# Reshaping an antibody against a small sulfur carrier

A glutamate, the middle one of three in a row, marked the heart of this binding site. It belonged to the molybdopterin synthase sulfur carrier subunit from Pseudomonadota, and the binder facing it was an antibody Fv.

Target sequence: MAKVVFTSGFARRYTGGVREFEVEAKNLRGVLKAMDALFPGLGAHLEEETTVAINGEYHETGYFQPVPPGAEVFFIPRIEGG

Starting design: VH: DVQLQESGPSLVKPSQTLSLTCSVTGDSITRQKWSWIRKFPGNRLEYMGYVYPGGETDYNPSLKSRISITRDTSKNQYYLDLNSVTTEDTATYYCANGRGEYWGQGTLVTVSA VL: DIVLTQSPATLSVTPGNSVSLSCRASQSVGTSLHWYQQKSHESPRLLIKYASTLMSGIPSRFSGSGSGTDFTLSINSVETEDFGMYFCQQRSWDSATFGGGTKLEIK

Folding the sequences together gives this model.
């Protein structure tokens, strides 16, 4: 199981304000799939609007990045120009 | 200034492999996901597949047995191979980034004996 | 698989009038629904992302609305440059589906 965490603002927009979820996933792609199943369309928002920290280590690419059992997966909104 | 350009043959015989190249300028192909899309006669658009920043792929299930998308990061190019084509694969083929913000001009590929 | 149904298939309009184009999804896509314009001999052009966000450089007469399964593209005061095909697209992070399109033509 992995613990998925969102910022308050992101959660308000997309998850009804719920900031934390437990999901079964082996990699980031599995996390996106699980969140998309709970909230249709969320996987695309996560891909396009966030950066991710897995146990505090930031990743900019690679949705096949491994997620160790018990990991914390924190999605942080990116600031995008244009 | 991201720009995409499709290239490859305009005529392919049935049962052969359709092979196309997308050349990308203005950004590295490792920075986002990239797609192939085709438009059939009659204006139907079909998503074919993605290649991700890490090189992994996801394909339209209807094509999964016949499609391969690969890339060469040193050339900043990605490729479409579609095996065992029939006349029903006649279409205009586009490359595009995953968000659909940038598209190539499209290339018509006719499958005919 | 998610099926997108666009209606009407063809919409004839006199320039200056307003129109609405419909896209209906077979299951919820949240707000992950996007609109493209394609004119003859051109590549598709992204007009609206995520149901309602107008892309930079797209005239303000275009707008989008909807969520879940029912989506609308509106064009207020159609101009002659607006004639062509309009497609909706859903995107999940690993796949995409297009609607069958609506042809917007001069009446």

Residues were numbered sequentially along each chain, not by an antibody convention. All structures and binding outcomes here came from computation, and none was measured.

That glutamate, target E48, shared a helical stretch with A44, H45, E47 and E49. Target R29, L32, K33 and D36 formed another helical patch, and loops supplied P40, T61, G62 and F64. In the starting model, heavy R99 and light R91 formed salt bridges with E48, and heavy K33 paired with E47. Each mutant was compared with the reference, meaning the best design up to that point.

## 1. Heavy Y52L and light Y50L

Replacing these two tyrosines with leucine was predicted to diminish binding. Heavy Y52, in CDR-H2, had rested against target F64. Light Y50, in CDR-L2, had covered target A44, H45 and E48, hydrogen bonding to E48 and the A44 backbone. Leucine offers neither a flat ring nor a hydroxyl, which may explain the loss, but the mutant could not be placed reliably on the target.

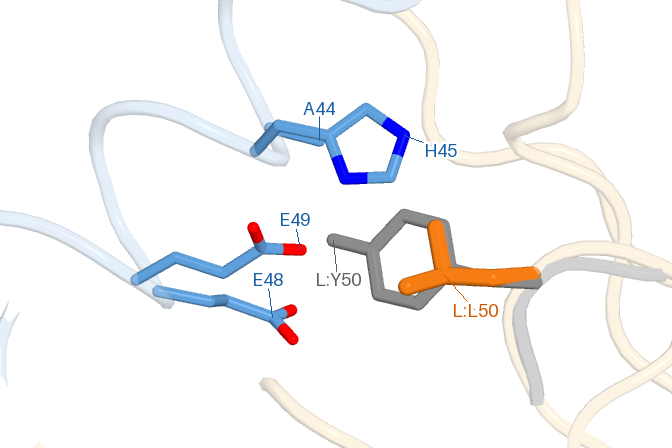
Light Y50L, overlaid on the earlier design's pose near target A44, H45, E48 and E49, with the old side chain gray, the new one orange and target residues blue. Throughout, dashed lines are the polar contacts of just the one model drawn; the text counts only contacts that most of the models share.

## 2. Heavy R99Y and light T31F

Predicted affinity was lower with this pair. Heavy R99, in CDR-H3, had formed a salt bridge with target E48, and light T31, in CDR-L1, had hydrogen bonded to target H45. Tyrosine carries no positive charge, and phenylalanine is bulky and has no hydroxyl. The modelled complex was too uncertain to show which replacement mattered.

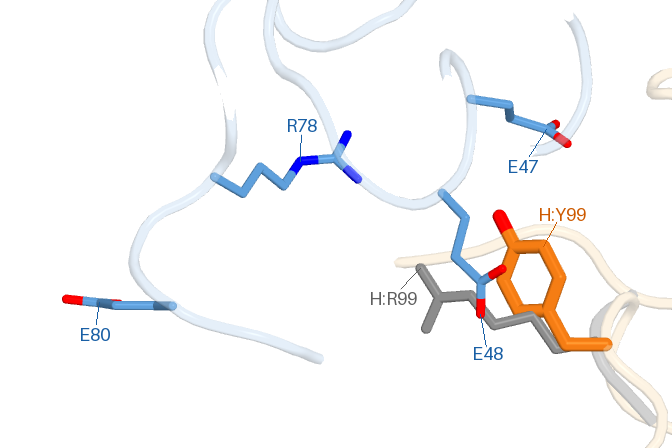
Heavy R99Y beside target E47, E48, R78 and E80.

## 3. Heavy Y52E and light S28E

With both glutamates in place, the antibody was predicted to bind far worse. Heavy Y52 had touched target F64, and light S28, in CDR-L1, had touched target P40. Charged side chains plausibly made poor partners for those nonpolar rings, especially on an already acidic site, though no dependable pose emerged to check this.

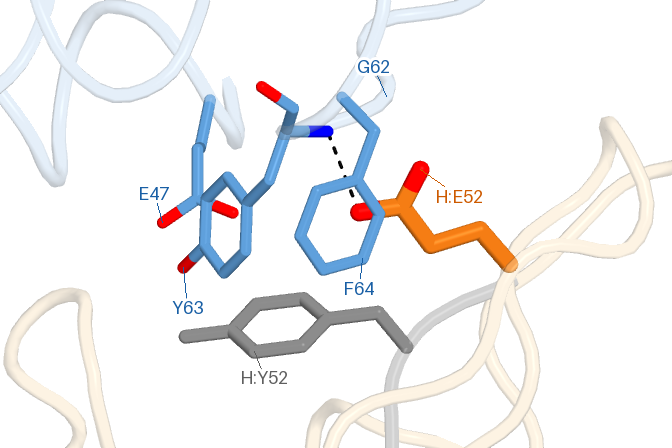
Heavy Y52E near target E47, G62, Y63 and F64.

## 4. Light A96S

This CDR-L3 replacement was predicted to be harmless, with no clear gain. Neither alanine nor serine kept a steady contact with the target. Elsewhere, light T31 lost its hydrogen bond to target H45, and light W93 came away from target K33 and D36, without evident cost. The starting design remained the reference.

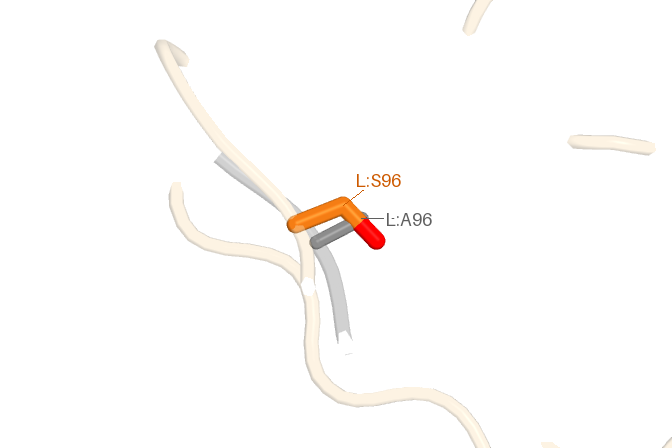
Light A96S, with no target residue close enough to be drawn.

## 5. Light D94Q

Glutamine here left predicted affinity about the same. The CDR-L3 aspartate had formed a salt bridge with target R29, which the neutral glutamine only grazed. The bridge therefore seemed to be worth little, as is common for charge pairs that compete with water. The replacement was not kept.

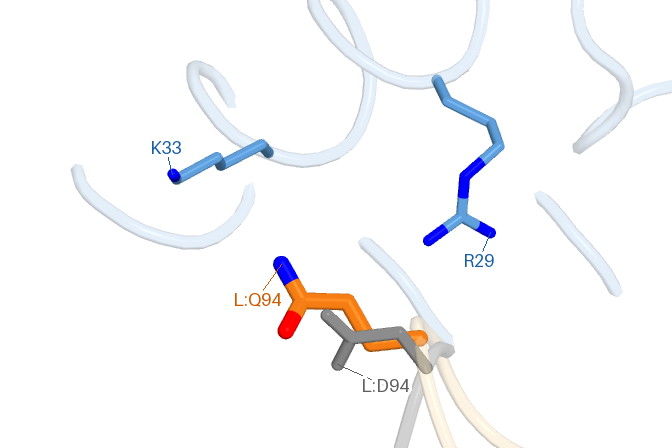
Light D94Q next to target R29 and K33.

## 6. Heavy K33V and light W93K

Together these replacements were predicted to be very harmful. Heavy K33, in CDR-H1, had supplied the salt bridge to target E47, while light W93 had spread across target R29, L32, K33, D36 and G43. Valine removed the charge from one spot, and lysine traded a broad ring for a positive charge near basic residues at the other. Either could have been responsible, and the mutant's binding geometry stayed unresolved.

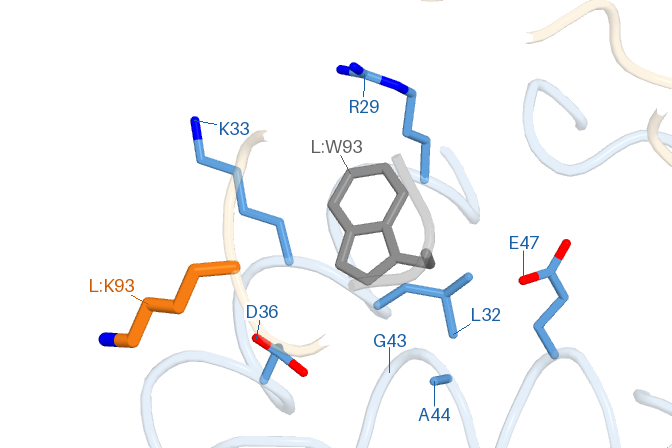
Light W93K, overlaid on the earlier design's pose among target R29, L32, K33, D36 and E47.

## 7. Heavy R99W

Tryptophan was predicted to bind about as well as arginine, and was not adopted. The salt bridge from this position to target E48 disappeared, as did the one from light R91. In exchange, the ring lay against target E47 and E48, and no longer put a positive charge near target R78. These effects may have cancelled. Since an aromatic residue was tolerated here, losing the arginine probably did not explain mutant 2 by itself.

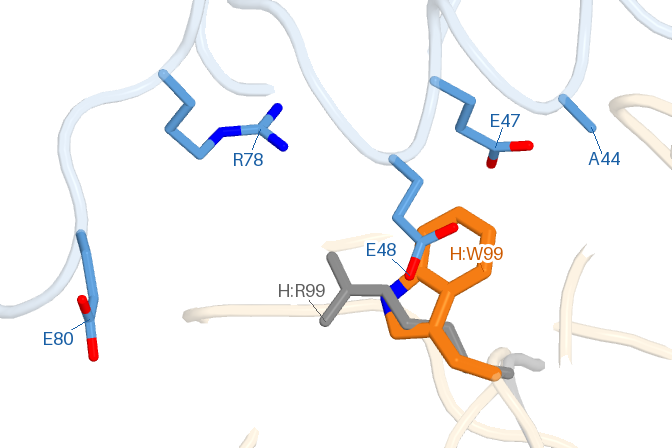
Heavy R99W near target A44, E47, E48 and R78.

## 8. Heavy P53S

Predicted binding was essentially unchanged by this CDR-H2 replacement. Proline had sat against target T61, which serine hardly reached. Heavy Y52 also lost contact with target F64, while light W93 gained contact with target E47. The proline's rigid ring appeared dispensable, but serine offered no reason to change the reference.

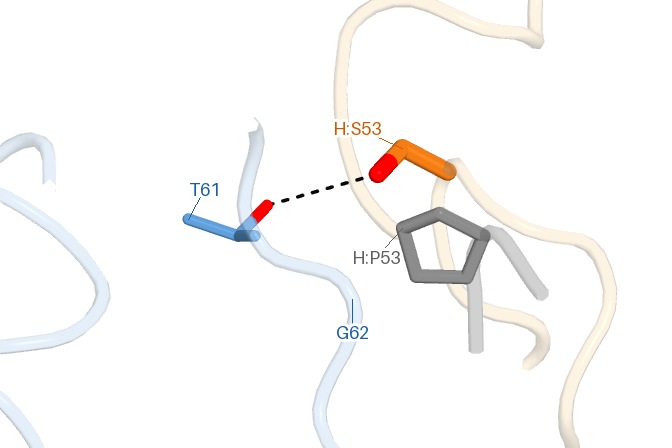
Heavy P53S beside target T61 and G62.

## 9. Light Y50W and light S95G

This combination was predicted to boost binding greatly, and it became the reference. Like the tyrosine, light W50 covered target A44, H45 and E48, but it also extended to E49. A hydrogen bond to E49 replaced those to E48 and the A44 backbone. An indole, with its wide face and NH donor, seemed well suited to this helix surface.

Light position 95, in CDR-L3, had no stable target contact as serine or glycine. Glycine could still have helped by freeing the loop's backbone, so the gain could not be assigned to tryptophan alone.

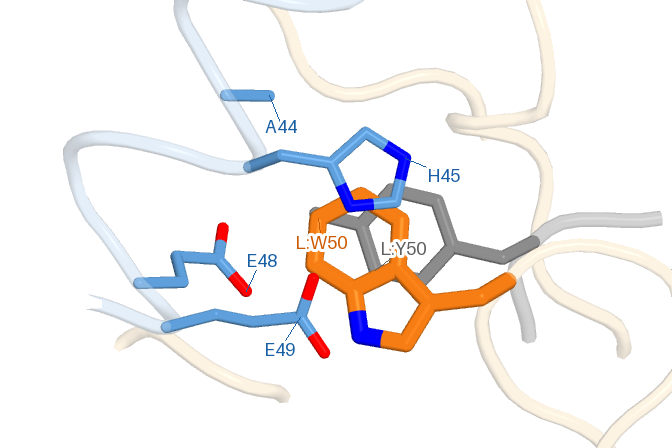
Light Y50W against target A44, H45, E48 and E49.

## 10. Heavy D58L

Leucine at this CDR-H2 position was predicted to be helpful. The aspartate's salt bridge with target R29 gave way to simple packing against the same arginine. Heavy Y52 gained contact with target E47, while light T31 lost its hydrogen bond to target H45. Arginine has a nonpolar stem that leucine can lean on, and shedding a negative charge may also have eased the approach to the acidic site. This mutant became the reference.

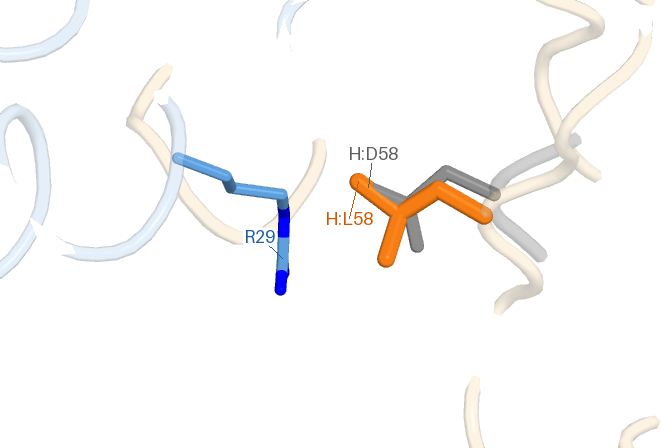
Heavy D58L beside target R29.

## 11. Light G30R and light S32G

Predicted affinity was much lower after these CDR-L1 replacements. Light G30 had skimmed target P40 and G41, and light S32 had skimmed G41 and A44. The new arginine reached to target Y14, the new glycine made no lasting contact, and light S28 lost its hold on P40. Moving a glycine and adding a long side chain may have disturbed a loop that lay close to the target.

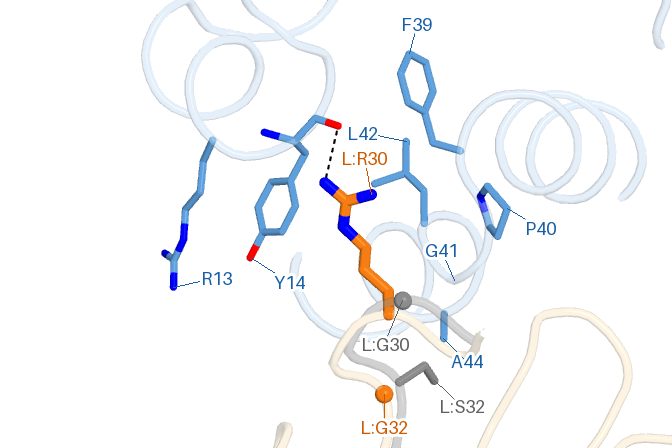
Light G30R and S32G near target Y14, P40, G41 and A44.

## 12. Heavy Y52F and heavy P53E

The antibody was predicted to bind better with these neighboring replacements, and both were carried forward. In the reference, heavy Y52 had hydrogen bonded to target E47 and packed against E47, Y63 and F64. Phenylalanine gave up that bond and the Y63 contact, kept E47 and F64, and added R29 and G62. Heavy E53 retained the proline's contact with target T61 and also reached G62.

Heavy K33 gained packing against target E48 as light R91 lost it, and light T31 recovered its hydrogen bond to target H45. The ring may have settled better without its hydroxyl, although neither replacement was tested alone.

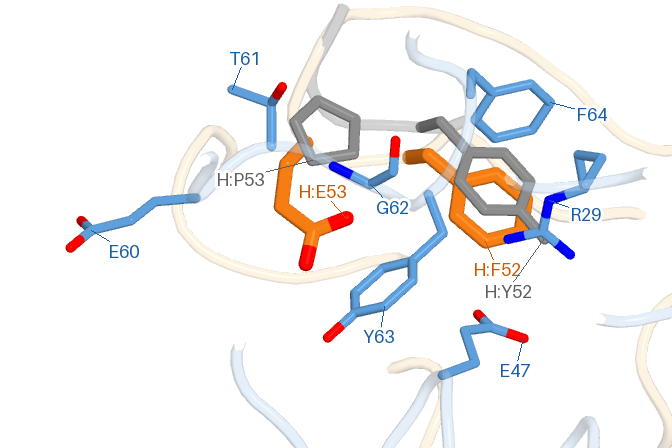
Heavy Y52F and P53E among target R29, E47, T61, G62 and F64.

## 13. Heavy F52H and light W50Y

These replacements were predicted to diminish binding sharply. Histidine hydrogen bonded to the backbone of target T61 and touched T61 and G62, but lost the phenylalanine's contacts with R29, E47 and F64. The restored light Y50 hydrogen bonded to target E48 yet packed only against H45.

Heavy K33 also lost its salt bridges to target E47 and E48. Heavy Y50, a different tyrosine, gained hydrogen bonds to target E47 and Y63, which apparently could not make up for the lost packing and charge pairing.

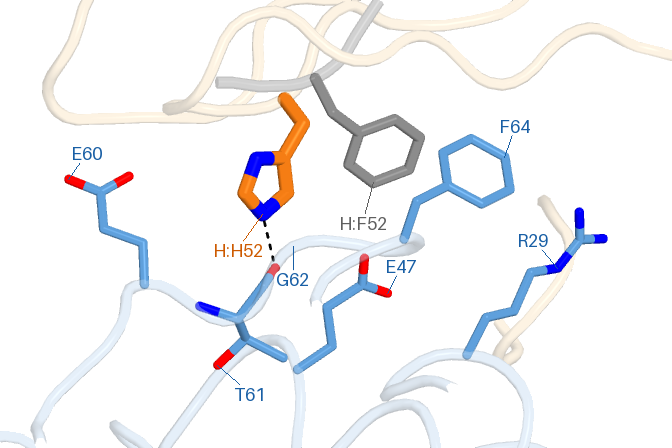
Heavy F52H near target R29, E47, T61, G62 and F64.

## 14. Heavy K33R and light G30V

The pair was predicted to be highly harmful. Heavy K33 had bridged target E47 and E48, and arginine preserved its charge but brought a bulkier tip. Valine put a branched side chain where light G30 had brushed target P40 and G41. Crowding at either spot was plausible, but without a trustworthy pose it remained a guess.

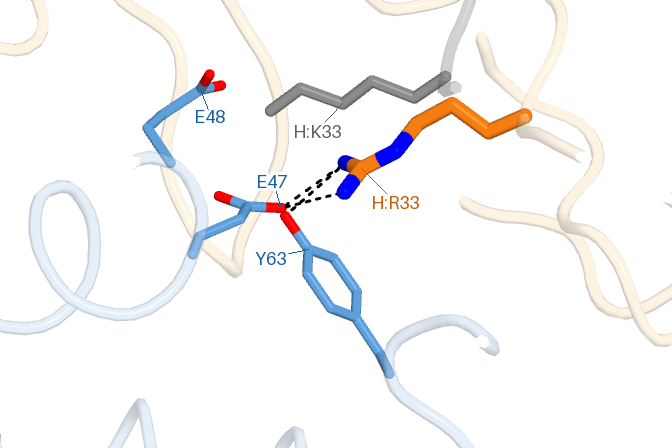
Heavy K33R beside target E47, E48 and Y63.

## 15. Heavy F52P and heavy L58V

This mutant was predicted to bind much worse. Proline kept none of the phenylalanine's contacts with target R29, E47, G62 and F64. Valine packed against target Y63, whereas leucine had by then only lightly touched R29. As in mutant 13, heavy K33 lost both salt bridges while heavy Y50 engaged target E47 and Y63. The shared pattern suggested that heavy F52 helped hold the lysine's interactions in place.

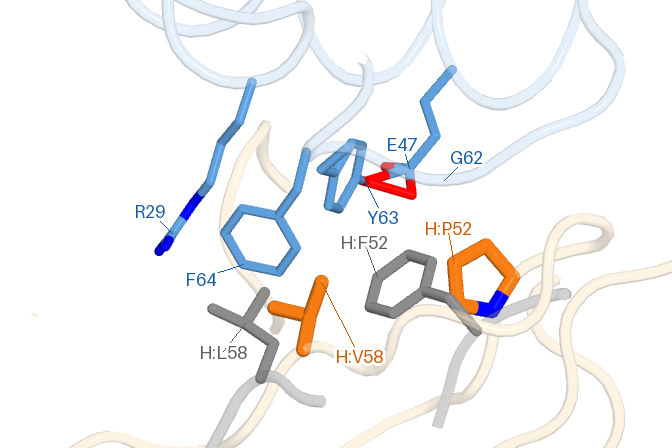
Heavy F52P and L58V near target R29, E47, G62, Y63 and F64.

## What the predictions favored

The best design overall was mutant 12, carrying heavy Y52F, P53E and D58L with light Y50W and S95G. Its modelled interface was confident, and its predicted affinity was far higher than at the start.

Final design: VH: DVQLQESGPSLVKPSQTLSLTCSVTGDSITRQKWSWIRKFPGNRLEYMGYVFEGGETLYNPSLKSRISITRDTSKNQYYLDLNSVTTEDTATYYCANGRGEYWGQGTLVTVSA VL: DIVLTQSPATLSVTPGNSVSLSCRASQSVGTSLHWYQQKSHESPRLLIKWASTLMSGIPSRFSGSGSGTDFTLSINSVETEDFGMYFCQQRSWDGATFGGGTKLEIK

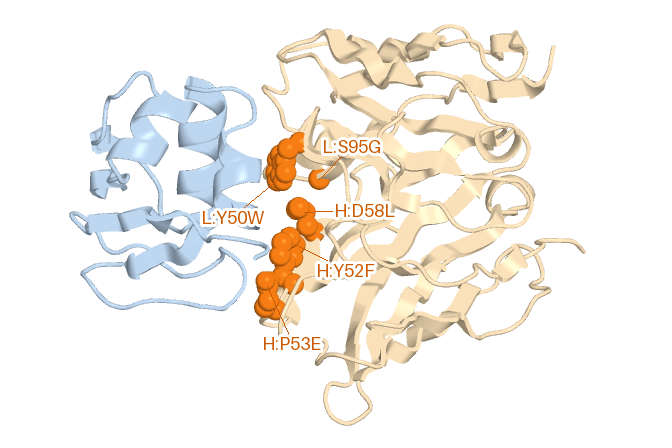
The final complex, with the target pale blue, the binder pale orange and side chains that differ from the start shown as orange spheres.

The predictions favored positive charge facing target E47 and E48, supplied by heavy K33 and light R91, with broad rings around it. Light W50 covered the helix from target A44 to E49, heavy F52 lay among target R29, E47, G62 and F64, and light W93 rested on target L32, K33 and D36. Near target R29, leucine was preferred to aspartate at heavy 58. Heavy 53, heavy 99, light 94 and light 96 each tolerated a substitution.

The changes to avoid were small or charged side chains in place of those rings, replacement of heavy K33, and added bulk at light G30. Those warnings all came from paired replacements, so they were less certain for any single position.